Designing a minibinder for Actinomycetes 1,4-alpha-D-glucan glucanohydrolase

Target sequence: MASVIANMVGFHNSVGGTSVTDWWDNGNDAIAFGRGDKGYLILNDEGSALSGRSFHTSLPAGVYCDVFHGDYSPGGCTGPTYTVDSSGWFRADVAPQDGLALHAGAKVS

Starting binder: DSRVFYLIKKDGTVVPYRTKKKSSKLAEALKEFLEKVGEKYSEDDVLTILIETKNGKTLPIDDPEALDQ

Here is the predicted structure of the unmutated complex.
């Protein structure tokens, strides 16, 4: 919890001044959205996972650390990574009552 | 029931908010929260925002609307 909060302060700092983009929700208790070309956040408050779901983003193509479940340091992630393709898409599983966060400050490639 | 959010300010202040609608959908609850806190606080004052999940877990989120709009 505390380390995720610290990581999300980093997310907040990376996305400052950007507008909301690439909004998605399932009409219920799962939402996702981007902040300009600087971040993408998923929040799943359903009782079941979002499984193998593709999300469209405005993030530059590359490999990002999921700062909800690990830390970024230059050259690596301690947790999961996600690859955003050249069209801005990535695929993820998001557990129940959990989230996923990618941002420009936690890009490893 | 209703949803609970916490605004964590950079000075360490914790501002709890409980939505007025019971069983609000997540997007609607978040919109209510952001409209309320946007009346009083700027993005520069915010350290982070937390949401309480249905099973009582606390997750950090960022503001999807510009508080500085």

The structures and outcomes here are computed rather than measured, so every statement about binding is a prediction.

1. Q: Binder Leu26 rests on target Asp29 and Ile31, and its backbone hydrogen-bonds to Asn28 and Asp29. Binder Pro60 sits against target Val4, Ile5, Met8 and Phe68. What do L26Y and P60Y do? A: The pair is expected to hurt badly. No reliable binding arrangement emerges, perhaps because tyrosine is too bulky at one or both sites.

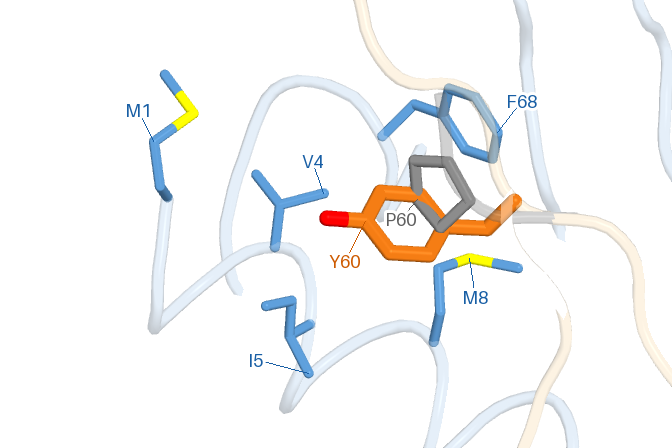
P60Y near target Val4, Ile5, Met8 and Phe68, with the old side chain gray, the new one orange and target residues blue. In every panel, a dashed line is a polar contact in that particular model; the text goes by what most predictions agree on, which may be fewer bonds.

2. Q: How does L26K fare alongside T58S, which replaces a binder threonine that only grazes target Met1? A: This candidate is predicted to be very harmful. Its placement is uncertain, but a charge may be a poor substitute for leucine against target Ile31.

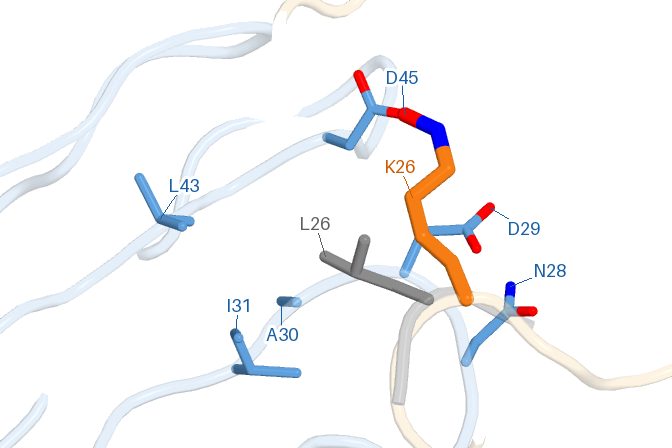
L26K near target Asn28, Asp29, Ile31 and Leu43.

3. Q: Binder Asn55 touches and hydrogen-bonds to target Gln97. What follows from N55L with L26Q? A: Together they are expected to hurt, and again the complex cannot be modelled reliably. Leucine cannot make asparagine's side-chain hydrogen bond, and glutamine brings polarity to target Ile31. Either could be responsible.

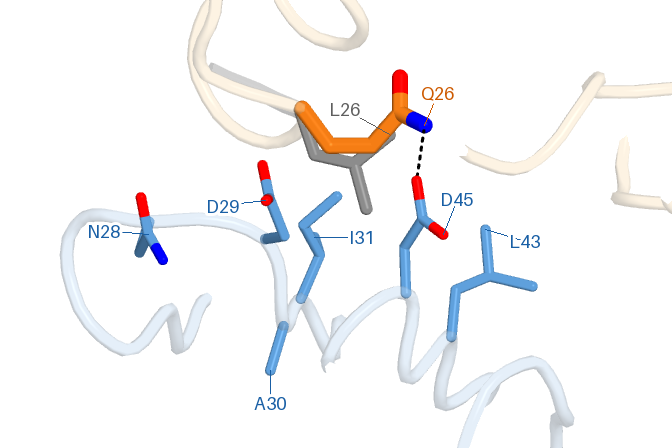
L26Q near target Asn28, Asp29, Ile31 and Leu43.

4. Q: Binder Arg3 forms salt bridges with target Asp29 and Asp45. What happens with R3P and P60K? A: The combination is predicted to be very harmful. There is no dependable structure to inspect, but one replacement removes a positive charge from an acidic patch and the other adds one to a hydrophobic patch.

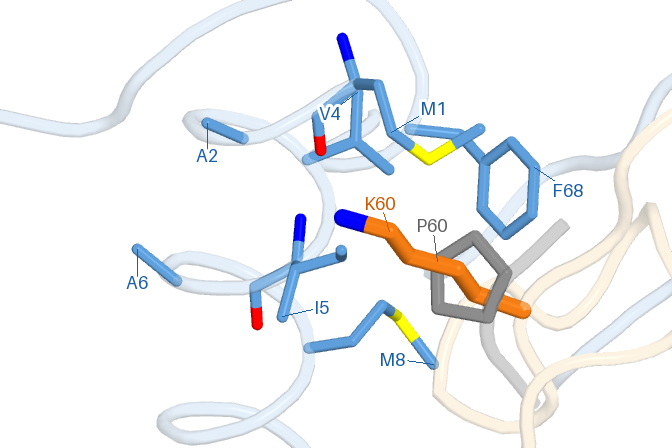
P60K, laid onto the parent's pose, near target Val4, Ile5, Met8 and Phe68.

5. Q: Binder Pro64 lies against target Val20 and Phe33. How does P64V do with P60F? A: These replacements are expected to hurt. Binder Phe60 keeps target Val4, Ile5 and Met8 but loses Phe68, while binder Val64 only brushes target His12 and Arg35. Salt bridges form and break elsewhere, but the reduced hydrophobic packing is a plausible cause.

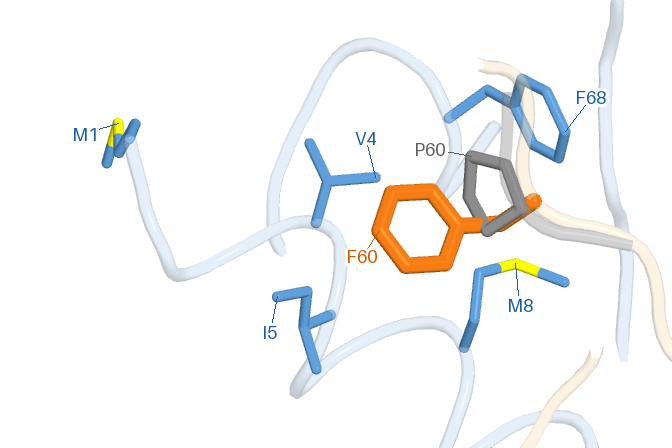
P60F near target Val4, Ile5, Met8 and Phe68.

6. Q: Binder Thr53 touches target Asp45 and Gln97. Binder Lys54 forms a salt bridge with target Asp29 and a backbone hydrogen bond to Asp45. What about T53K with K54Y? A: A large harmful effect is predicted, with no trustworthy docked structure. Net charge is unchanged, so the lysine's exact position may matter, or the larger side chains may not fit.

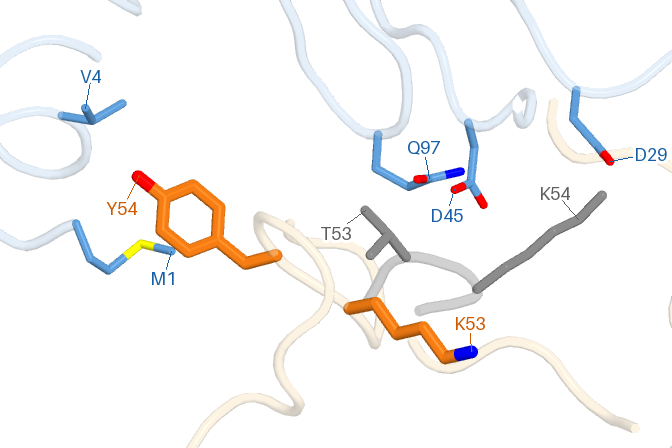
T53K and K54Y, laid onto the parent's pose, near target Asp29, Asp45 and Gln97.

7. Q: Binder Leu47 contacts target Val9, and binder Leu59 contacts target Phe68 and Asp98. What do L47M and L59T change? A: They are predicted to be harmless but bring no gain, so neither is kept. Binder Met47 still reaches target Val9 and binder Thr59 still reaches target Phe68. Those contacts apparently suffice, although binder Lys57 loses its hydrogen bond to target Gln97.

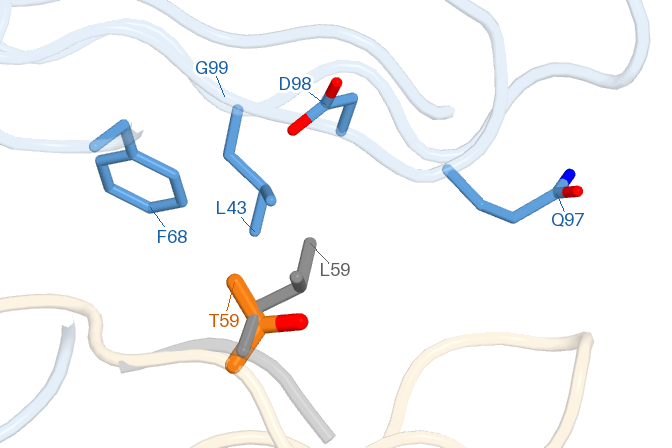
L59T near target Phe68, Gln97 and Asp98.

8. Q: Binder Asp62 touches target Phe11, hydrogen-bonds to His12 and forms a salt bridge with Arg35. How does D62G fare with T58L, at the threonine beside target Met1? A: This candidate is predicted to be harmless, and the parent sequence stays. Binder Leu58 has no lasting contact, and Gly62 only skims target Met8 and His12. Binder Asp63 now leans on target His12, which may partly compensate.

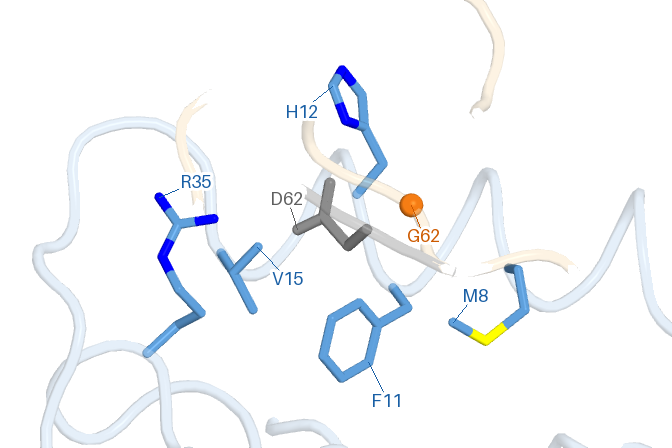
D62G near target Phe11, His12 and Arg35.

9. Q: Binder Glu65, in a loop, just grazes target Val20. What does E65I do alone? A: It is expected to help, and it enters the parent sequence. Binder Ile65 makes no persistent contact with the target, so the contacts do not explain the gain.

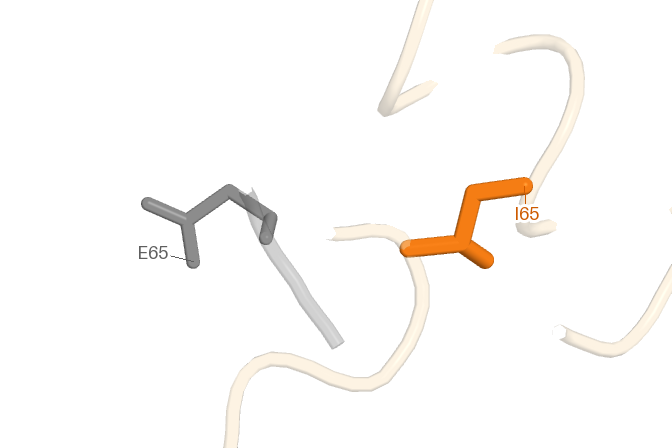
E65I, with the old binder laid onto the new pose and no target residue close enough to draw.

10. Q: In the current parent sequence, Val46 touches target His12 and bonds to it through the backbone, and Asp63 also hydrogen-bonds to that histidine. What comes of V46L and D63Y? A: The pair is predicted to be helpful, and both are carried forward. Binder Leu46 still touches target His12, while binder Tyr63 settles against target Val20 and Phe33. An aromatic ring plausibly suits that nonpolar surface, though either replacement could supply the gain.

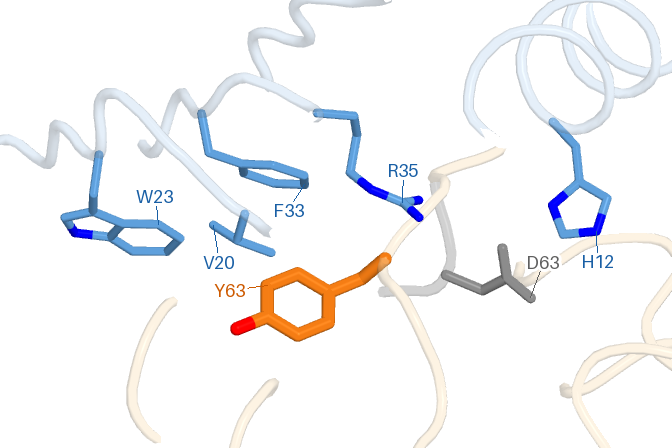
D63Y near target His12, Val20, Phe33 and Arg35.

11. Q: What is the effect of L47I alone, at the binder leucine resting on target Val9? A: This replacement is expected to hurt. Isoleucine scarcely reaches target Val9, and binder Leu26 and Ile51 lose target Leu43 while binder Pro60 loses target Ile5. In this parent sequence, branching nearer the backbone may shift how the strand sits.

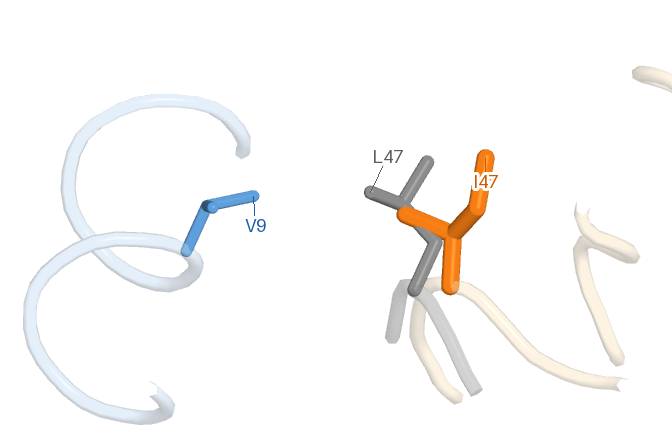
L47I beside target Val9.

12. Q: Binder Thr48 brushes target Ile5, and binder Asp68 has no regular partner on the target. How do T48Y and D68I fare? A: They are expected to help, and both join the parent sequence. Binder Tyr48 lies against target Ile5, and binder Leu46 gains a backbone hydrogen bond to target His12, though some packing is lost elsewhere. Binder Ile68 stays out of contact. The ring's longer reach is a plausible reason, but it is not tested alone.

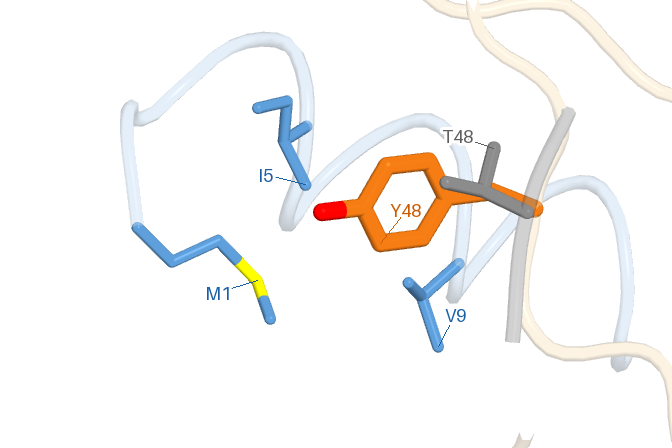
T48Y near target Met1, Ile5 and Val9.

13. Q: Binder Leu46 now touches and backbone-bonds to target His12, and binder Lys57 hydrogen-bonds to the backbone of target Gln97. What do L46T and K57S do? A: This candidate is predicted to be harmful. Binder Thr46 keeps the backbone bond but loses the packing, and Ser57 no longer engages the target. Shorter side chains may be the problem, although candidate 7 loses the Lys57 bond without apparent cost.

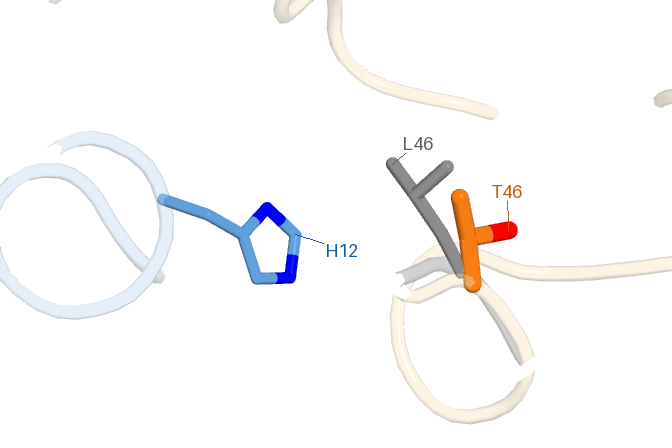
L46T beside target His12.

14. Q: Binder Leu47 still contacts target Val9. How does L47I fare in the present parent sequence? A: Here it is predicted to be harmless, with no gain, and is not kept. Isoleucine now holds the Val9 contact. Binder Glu43 gains polar contacts with the target, while binder Asp62 loses target His12. The contrast with candidate 11 suggests that the fit depends on the rest of the binder, possibly neighbouring Tyr48.

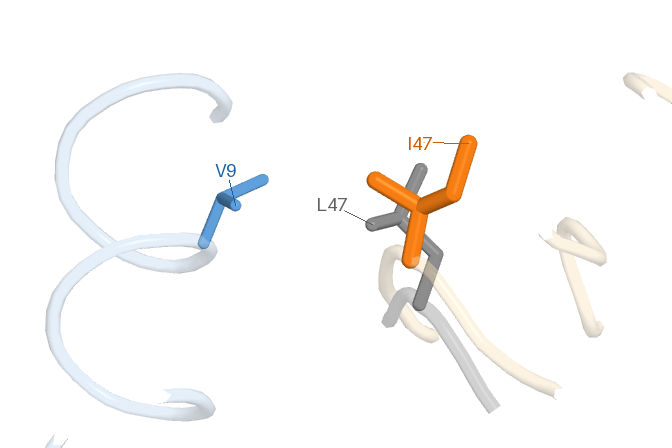
L47I beside target Val9.

15. Q: Binder Leu47 covers target Val9, and binder Pro60 covers target Val4, Ile5 and Met8. What happens with L47A and P60T? A: The pair is expected to hurt badly. Binder Ala47 hardly reaches target Val9, and binder Thr60 loses target Val4. Both changes thin the hydrophobic contact with the same target helix, which new contacts from binder Glu43 apparently cannot offset.

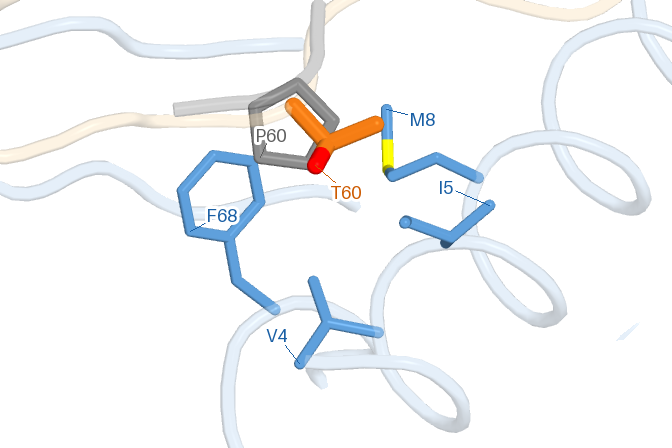
P60T near target Val4, Ile5, Met8 and Phe68.

16. Q: Binder Arg3 pairs with target Asp29 and Asp45, and binder Asp62 engages target Phe11, His12 and Arg35. What follows from R3N and D62A? A: They are predicted to be very harmful. Binder Asn3 loses touch with the target, while Ala62 keeps its packing but loses the polar bonds. Since candidate 8 tolerates glycine at 62, losing Arg3 is the likelier cause, though that comparison involves a different parent sequence.

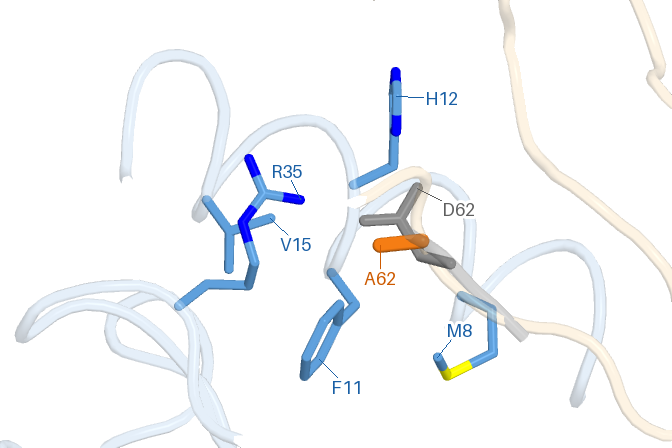
D62A near target Phe11, His12 and Arg35.

The best design overall is candidate 12, which carries V46L, T48Y, D63Y, E65I and D68I. It is predicted to bind far better than the starting binder, and its interface is modelled with confidence.

Final binder: DSRVFYLIKKDGTVVPYRTKKKSSKLAEALKEFLEKVGEKYSEDDLLYILIETKNGKTLPIDYPIALIQ

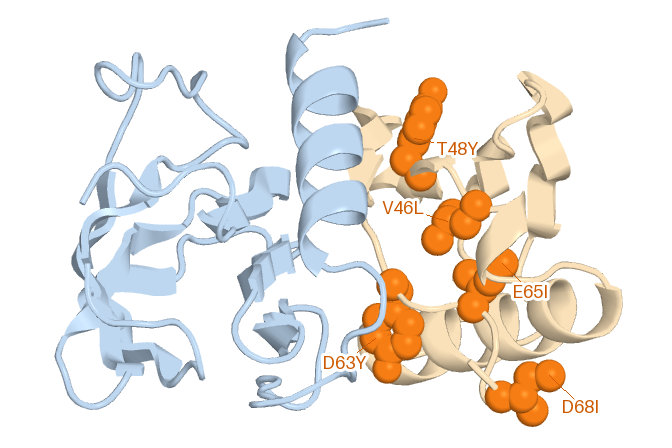
The final complex, with the target pale blue, the binder pale orange and side chains that differ from the start shown as orange spheres.

What does this target want from a binder? The predictions favor hydrophobic cover for the target helix bearing Val4, Ile5, Met8, Val9 and His12, supplied by binder Leu46, Leu47, Tyr48 and Pro60. They also favor binder Tyr63 and Pro64 near target Val20, with the tyrosine reaching Phe33, and binder Leu26 against target Ile31 and Leu43. Target Asp29 and Asp45 appear to want positive partners at binder positions 3 and 54, and target Gln97 a hydrogen-bonding partner such as binder Asn55. Binder positions 58, 59 and 62 look more forgiving, and the isoleucines at 65 and 68 are retained without any clear interface role.

The predictions argue against removing binder Arg3 or Lys54, putting polar or aromatic side chains at 26, replacing Pro60, or shortening the side chains at 46 and 47. These warnings come from paired replacements, so each is less certain for any single position.